# Designing a minibinder for a Hymenobacter NIPSNAP protein

The target is a NIPSNAP domain-containing protein from Hymenobacter.

Target sequence: MLAYSTFQTLSAAEQQAYVKTWGIFMVTRPVGSFIVDLYFLEAGYYCEVWRQLPSTSVAFLRPFTEQAGLYPYLALINLPQDMLA

Starting binder sequence: MSLREEIRAIKRAVTDLVKFLFNYLKERFSKSGDEEVLEEIYRSLLSFADKVFRRALRNVERRYRERRR

None of these binders has been made or tested; all structures and binding effects are computed predictions.

## 1. Variant I41M

The starting binder is the first baseline. Its I41, in helix 2, rests against target M83. What is the predicted effect of I41M on binding?

Prediction: None. The new methionine loses the M83 contact and only grazes target P80. Binder L45 also loses target I77, while binder V37 gains target P80 and D82, so the changes may offset each other. The baseline stays.

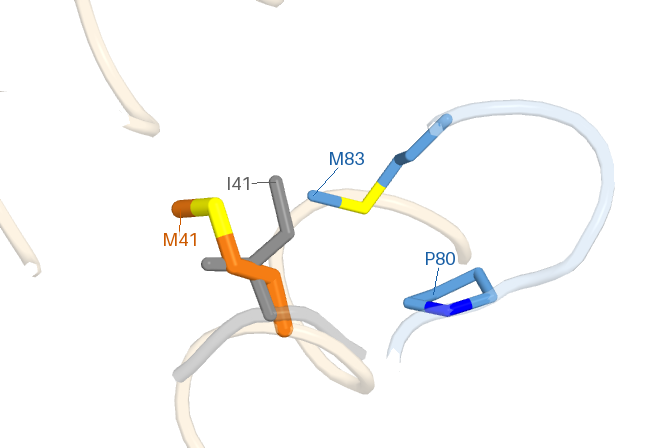
I41M beside target P80 and M83, with the old side chain in gray, the new one in orange and target residues in blue. Throughout, dashed lines are the polar contacts of just the one model drawn; some don't hold up in repeat predictions, and the text doesn't count them.

## 2. Variant A56H

Binder A56, in helix 2, makes slight contact with target F25. Is the A56H variant predicted to be a stronger binder?

Prediction: No, a weaker one. The complex can no longer be modelled reliably, so the new contacts are unknown. A histidine ring may need more room than this site offers. Alanine stays.

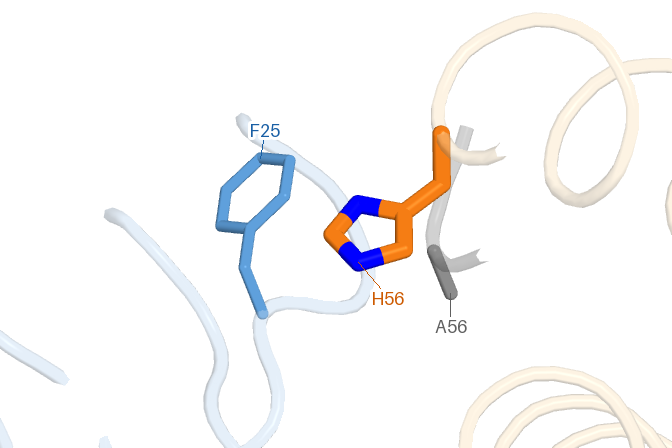
A56H with target F25.

## 3. Variant E39R and R55E

In binder helix 2, E39 has no consistent target contact, while R55 lies against target F25. Do the charge reversals E39R and R55E together weaken predicted binding?

Prediction: Yes, they weaken it. No dependable bound arrangement emerges, and the loss cannot be assigned to either mutation from this variant alone. Neither is kept.

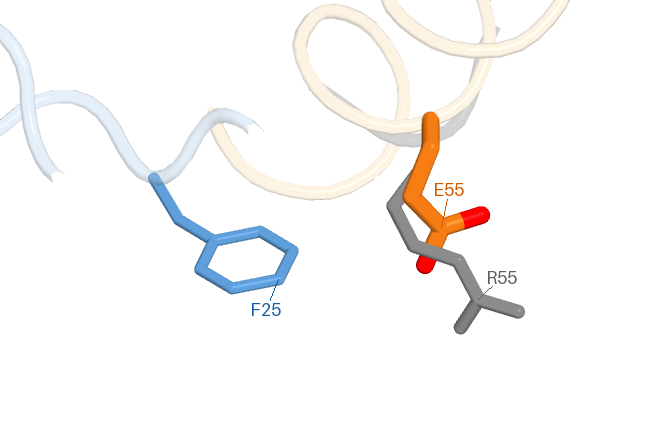
R55E with target F25.

## 4. Variant V52Y

Binder V52, in helix 2, sits against target M26 and V27. Could V52Y weaken the interaction?

Prediction: Yes, it likely weakens it. The binder's placement becomes uncertain. Tyrosine is much larger than valine and carries a polar hydroxyl, so it may fit poorly against this hydrophobic stretch of target strand. Valine stays.

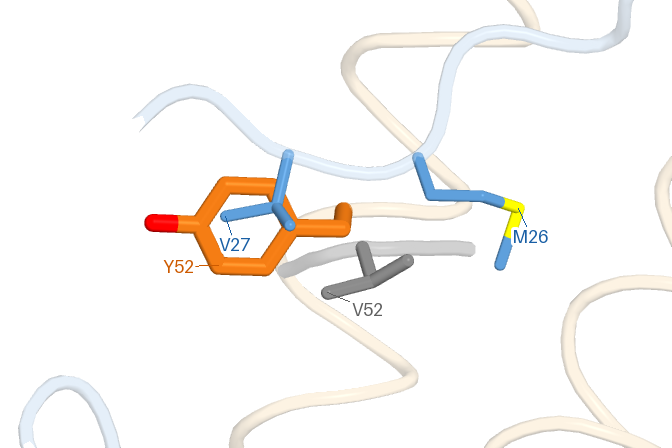
V52Y with target M26 and V27.

## 5. Variant A9I

Binder A9, in helix 1, only just reaches target I24, F40 and E42. Is A9I expected to enhance or reduce affinity?

Prediction: It is expected to enhance it. Isoleucine makes full contact with all three residues. Its branched hydrocarbon side chain probably fills space that alanine leaves empty, burying more of the target's nonpolar surface. A9I joins the baseline.

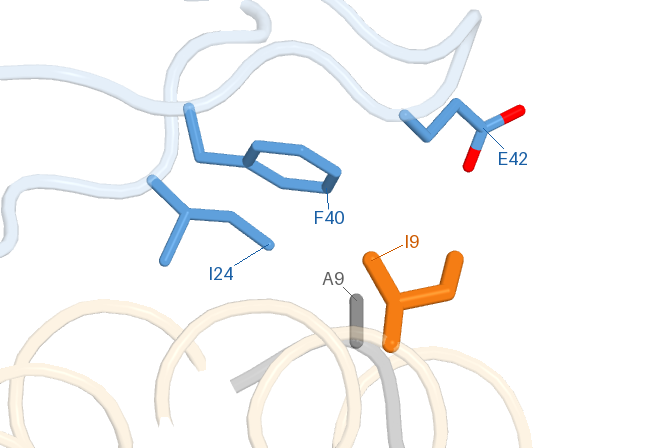
A9I with target I24, F40 and E42.

## 6. Variant Y24E

Binder Y24, in helix 1, leans on target Y71 and L74. Would Y24E be expected to give a better binder than the baseline?

Prediction: Yes, a far better one. Glutamate keeps the L74 contact, binder R28 gains a hydrogen bond to target Y71, and binder L25 now meets target I77. Removing the bulky ring may let the helix settle more closely, and the negative charge could help orient R28 one turn away. Y24E is carried forward with A9I.

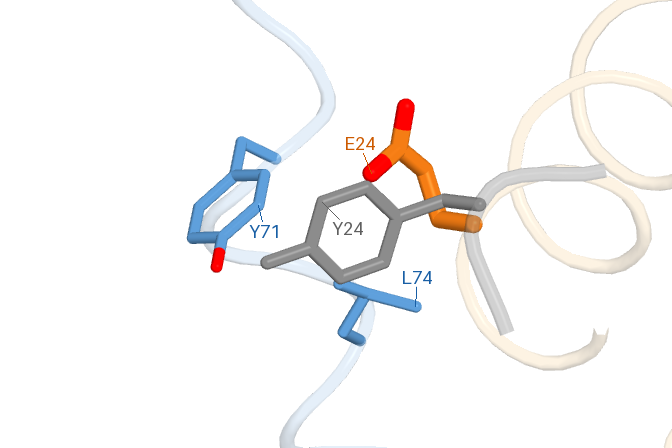
Y24E with target Y71 and L74.

## 7. Variant R63Q

Binder R63, late in helix 2, hydrogen-bonds to the backbone of target K20, T21 and G23 and also rests on T21. What verdict describes the predicted effect of R63Q on binding?

Prediction: Decline. Glutamine holds no lasting contact with the target, although binder L17 gains one with target M26. Shorter and uncharged, glutamine probably cannot match the way arginine reaches several backbone carbonyls at once. Arginine stays.

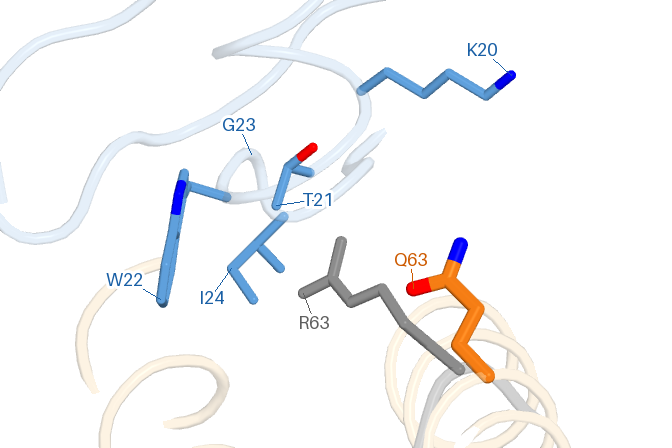
R63Q with the target segment from K20 to I24.

## 8. Variant R12N

Binder R12, in helix 1, lightly brushes target F40 and E42. Is the R12N variant modelled as a stronger binder?

Prediction: No, a much weaker one. Asparagine has no regular target partner. Elsewhere, the hydrogen bonds from binder R28 to target Y71 and from binder R63 to target G23 disappear, while binder E24 and V52 gain contact with target Y71 and V27, respectively.

The faint contacts of R12 do not explain so large a loss. Its attraction to the negatively charged E42 may matter, as may asparagine's poorer fit to a helix. The mutation is dropped.

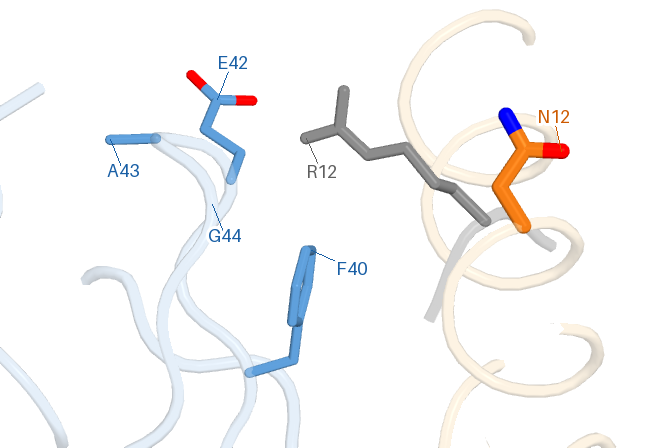
R12N with target F40, E42, A43 and G44.

## 9. Variant M1S and F29Y

Binder M1, in the N-terminal loop, grazes target W22 and E42, and binder F29, in helix 1, lies against target L79 and L84. Do M1S and F29Y together make the predicted binding weaker?

Prediction: No, stronger. Serine makes no persistent target contact, and tyrosine keeps both leucine partners. These contacts neither explain the gain nor show which mutation provides it. Both enter the baseline.

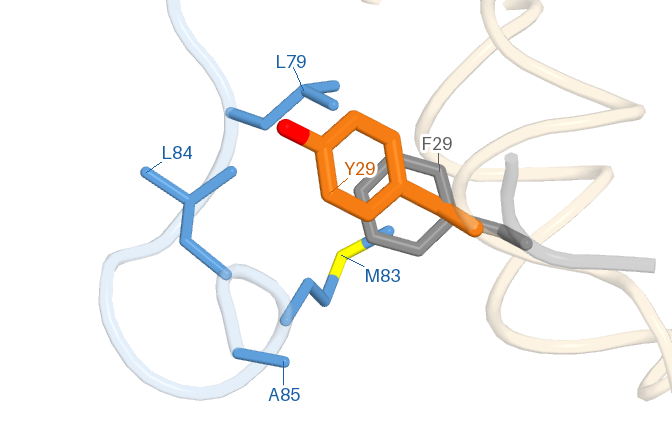
F29Y with target L79, M83, L84 and A85.

## 10. Variant E40Q

Binder E40, in helix 2, contacts target P80 and M83. Could E40Q weaken the interaction?

Prediction: Unlikely; it should stay similar. Glutamine meets the same two residues. Both partners are nonpolar, so the shape of the side chain probably matters more here than its charge. The baseline keeps E40.

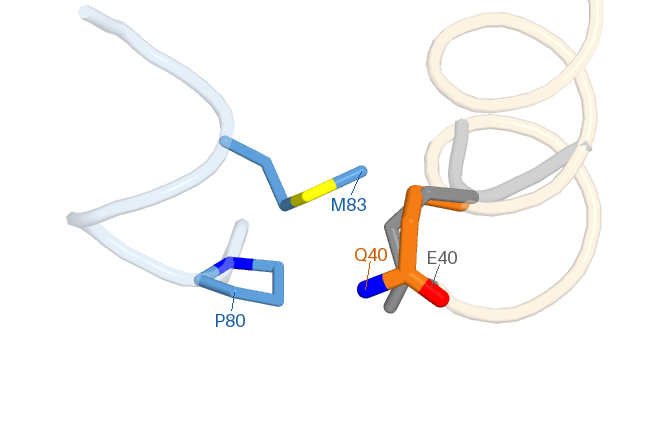
E40Q with target P80 and M83.

## 11. Variant L45A

Binder L45, in helix 2, presses against target I77. Is L45A expected to raise or lower affinity?

Prediction: It is expected to lower it. Alanine scarcely reaches I77, and an added contact between binder I9 and target I24 does not compensate. Shortening the side chain probably leaves a gap in the hydrophobic interface. Leucine stays.

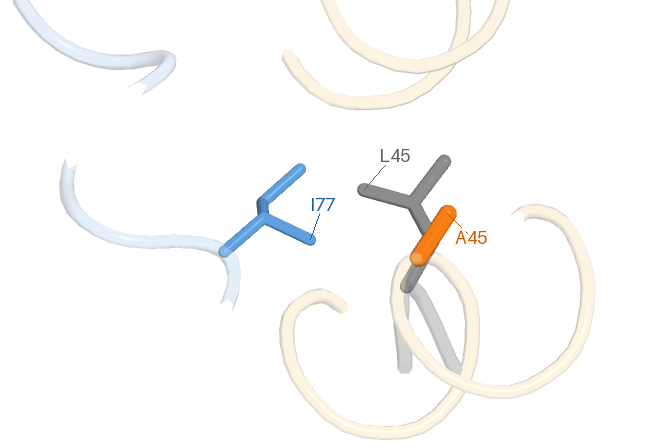
L45A with target I77.

## 12. Variant D16N and N59H

Binder D16, in helix 1, makes marginal contact with target Y46 and Q67, as does binder N59, in helix 2, with target F25. Would combining D16N and N59H give a better predicted binder?

Prediction: No, an equivalent one. Histidine settles against F25, while the asparagine at 16 skims target F40 and Y46. The fuller F25 contact may be worth little, or the two mutations may cancel. Neither is adopted.

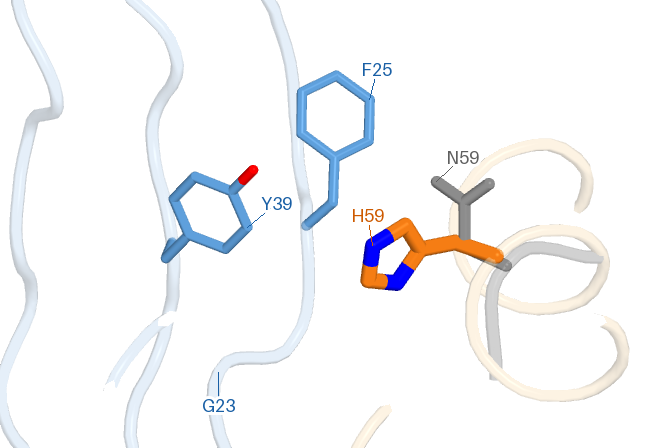
N59H with target G23, F25 and Y39.

## 13. Variant R55E

Binder R55, in helix 2, still lies against target F25. What is the predicted binding consequence of R55E alone?

Prediction: None. Glutamate also rests on F25, suggesting that this contact needs no positive charge. The loss in variant 3 may therefore stem from E39R or from the pairing, although the baseline has changed since then. R55 is retained.

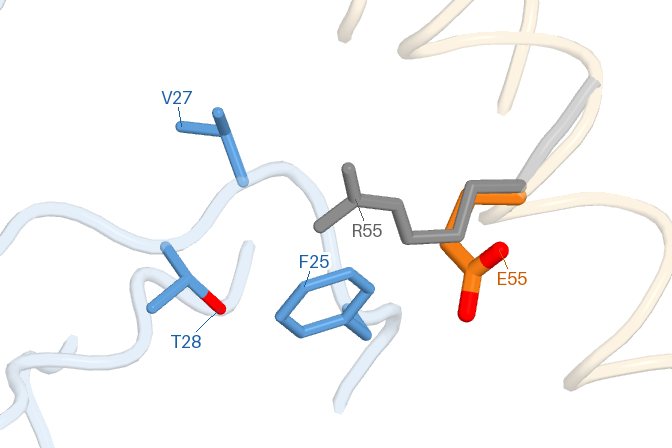
R55E with target F25, V27 and T28.

## 14. Variant D16N and R28K

In binder helix 1, D16 brushes target Y46 and Q67, and R28 now has only a light contact with target L74. Is the variant with D16N and R28K predicted to bind more strongly?

Prediction: No, about as well. Asparagine grazes target F40 and Y46, lysine finds no stable partner, and binder F20 gains target A68. The earlier R28 hydrogen bond is already absent from this baseline, so there may be little to lose. The baseline is unchanged.

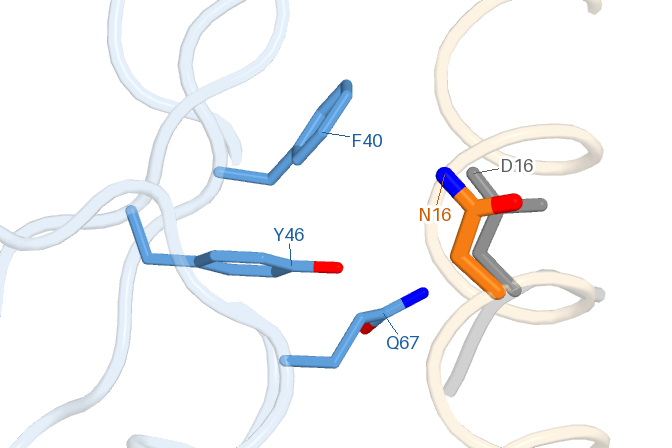
D16N with target F40, Y46 and Q67.

## 15. Variant A13G and N59H

Binder A13, in helix 1, nestles against target M26 and F40, while binder N59, in helix 2, just reaches target F25. Do A13G and N59H together weaken modelled binding?

Prediction: No, it is essentially unchanged. Glycine retains only slight contact with M26 and F40, and histidine again lies against F25. A loss at one site could be balanced by a gain at the other, or both effects could be small. Neither mutation is kept.

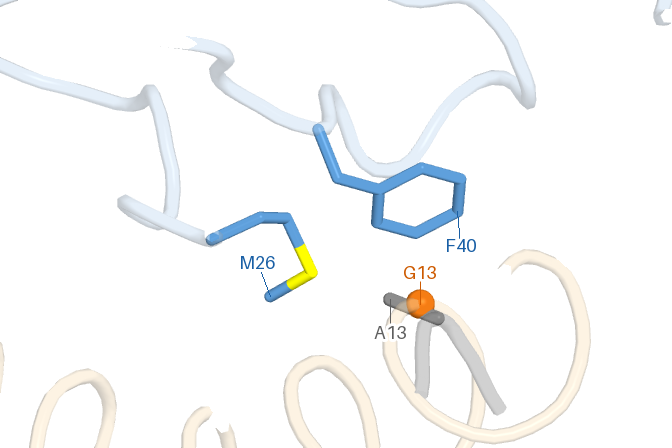
A13G with target M26 and F40.

## 16. Variant L25K

Binder L25, in helix 1, sits against target L74 and I77. Could L25K weaken the interaction?

Prediction: Yes, it likely weakens it greatly. The binder has no reliable placement on the target. A plausible reason is that lysine brings a charge into a hydrophobic patch, where it would have to shed water without an acidic partner in return. Leucine stays.

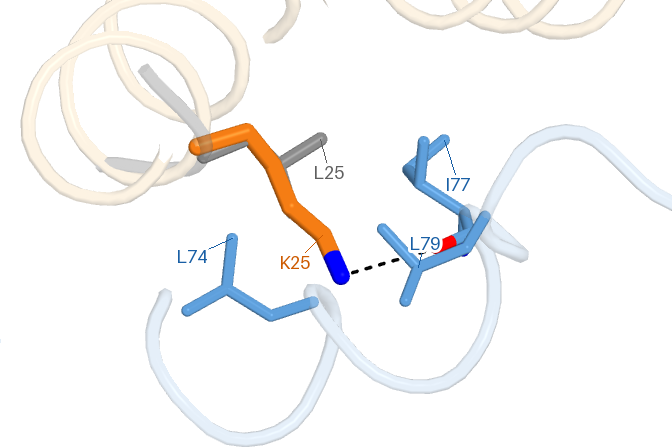
L25K with target L74, I77 and L79.

## 17. Variant D16N

Binder D16, in helix 1, lightly touches target Y46 and Q67. Is D16N on its own expected to enhance or reduce affinity?

Prediction: It is expected to do neither. Asparagine keeps a faint contact with Y46, so the charge here seems dispensable. This suggests that N59H and R28K, paired with D16N in variants 12 and 14, are also close to neutral. D16 remains.

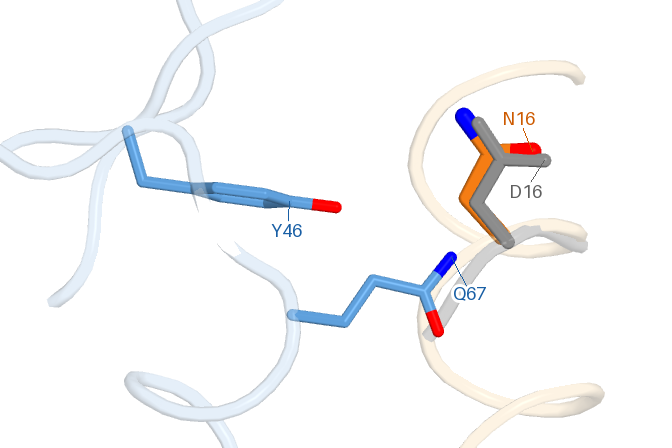
D16N with target Y46 and Q67.

## 18. Variant S44Y and N59L

In binder helix 2, S44 hydrogen-bonds to the backbone of target N78, and N59 skims target F25. Would S44Y with N59L be expected to give a better binder?

Prediction: No, a worse one. Tyrosine spreads over target N78, L79 and P80 but loses the hydrogen bond, while leucine rests on F25. The missing bond or the added bulk at 44 is a plausible cause, though N59L may contribute, since neither mutation is tried alone. Both are dropped.

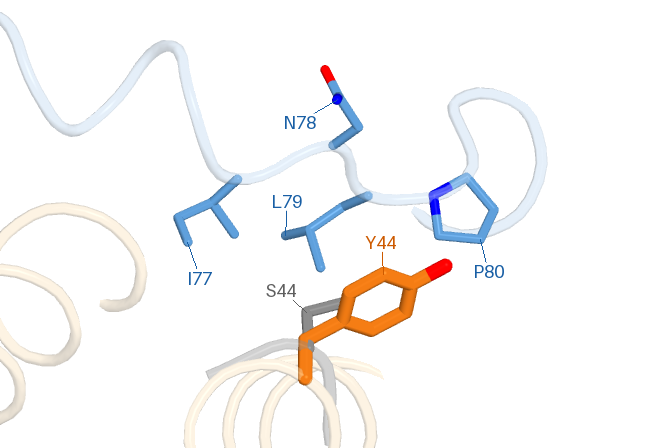
S44Y with target I77, N78, L79 and P80.

## 19. Variant S30G

Binder S30, in the loop between the helices, has no sustained contact with the target. Which verdict sums up the predicted effect of S30G on binding?

Prediction: None. Glycine also stays clear of the target, and the loop appears to tolerate its extra flexibility. Serine stays.

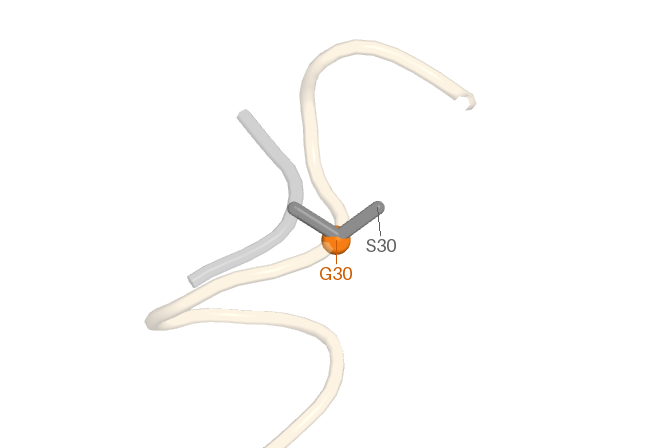
S30G, with no target residue near enough to be drawn.

## The resulting design

The best design is variant 9, which carries M1S, A9I, Y24E and F29Y. It is predicted to bind far better than the starting binder, and its interface is modelled with confidence.

Final binder sequence: SSLREEIRIIKRAVTDLVKFLFNELKERYSKSGDEEVLEEIYRSLLSFADKVFRRALRNVERRYRERRR

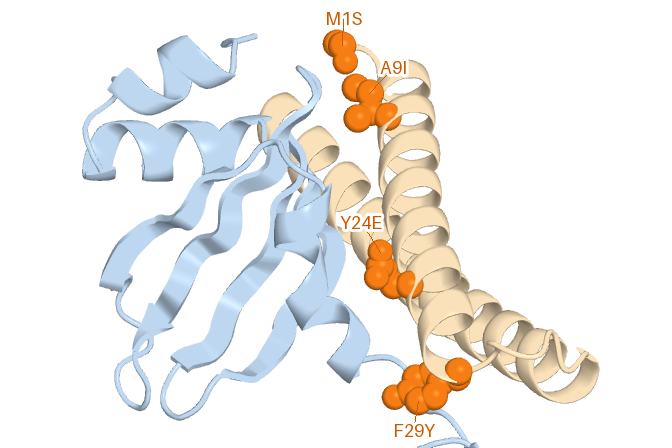
The whole final complex, with the target in pale blue, the binder in pale orange and the side chains that differ from the start as orange spheres.

## What this target wants from a binder

The predictions favor a largely hydrophobic face built from both binder helices. Binder L17, F20, L21, L25, L45 and F48 cover the target region from L70 to I77, and binder Y29, V37 and I41 extend the cover to target L79, M83 and L84. Leucine is preferred to lysine at 25 and to alanine at 45. Many of the other positions are never mutated, so their roles rest on modelled contacts alone.

Against the target strands bearing I24, M26 and F40, side-chain size appears to matter site by site. The predictions favor isoleucine over alanine at binder position 9, but compact valine at 52 and alanine at 56 over the ring-bearing replacements tried.

Among polar binder residues, they favor glutamate over tyrosine at 24, arginine at 63 for hydrogen bonds to the target backbone, and arginine at 12, for less certain reasons. Serine at 44, with its own bond to the target backbone, also looks worth keeping.

The changes tried at binder positions 16, 28, 30, 40 and 41, and R55E alone, make little predicted difference, and extra contact with target F25 from position 59 brings no evident gain. The predictions argue against putting a charge or a gap beside target I77, crowding positions 52 and 56, and giving up the arginines at 12 and 63.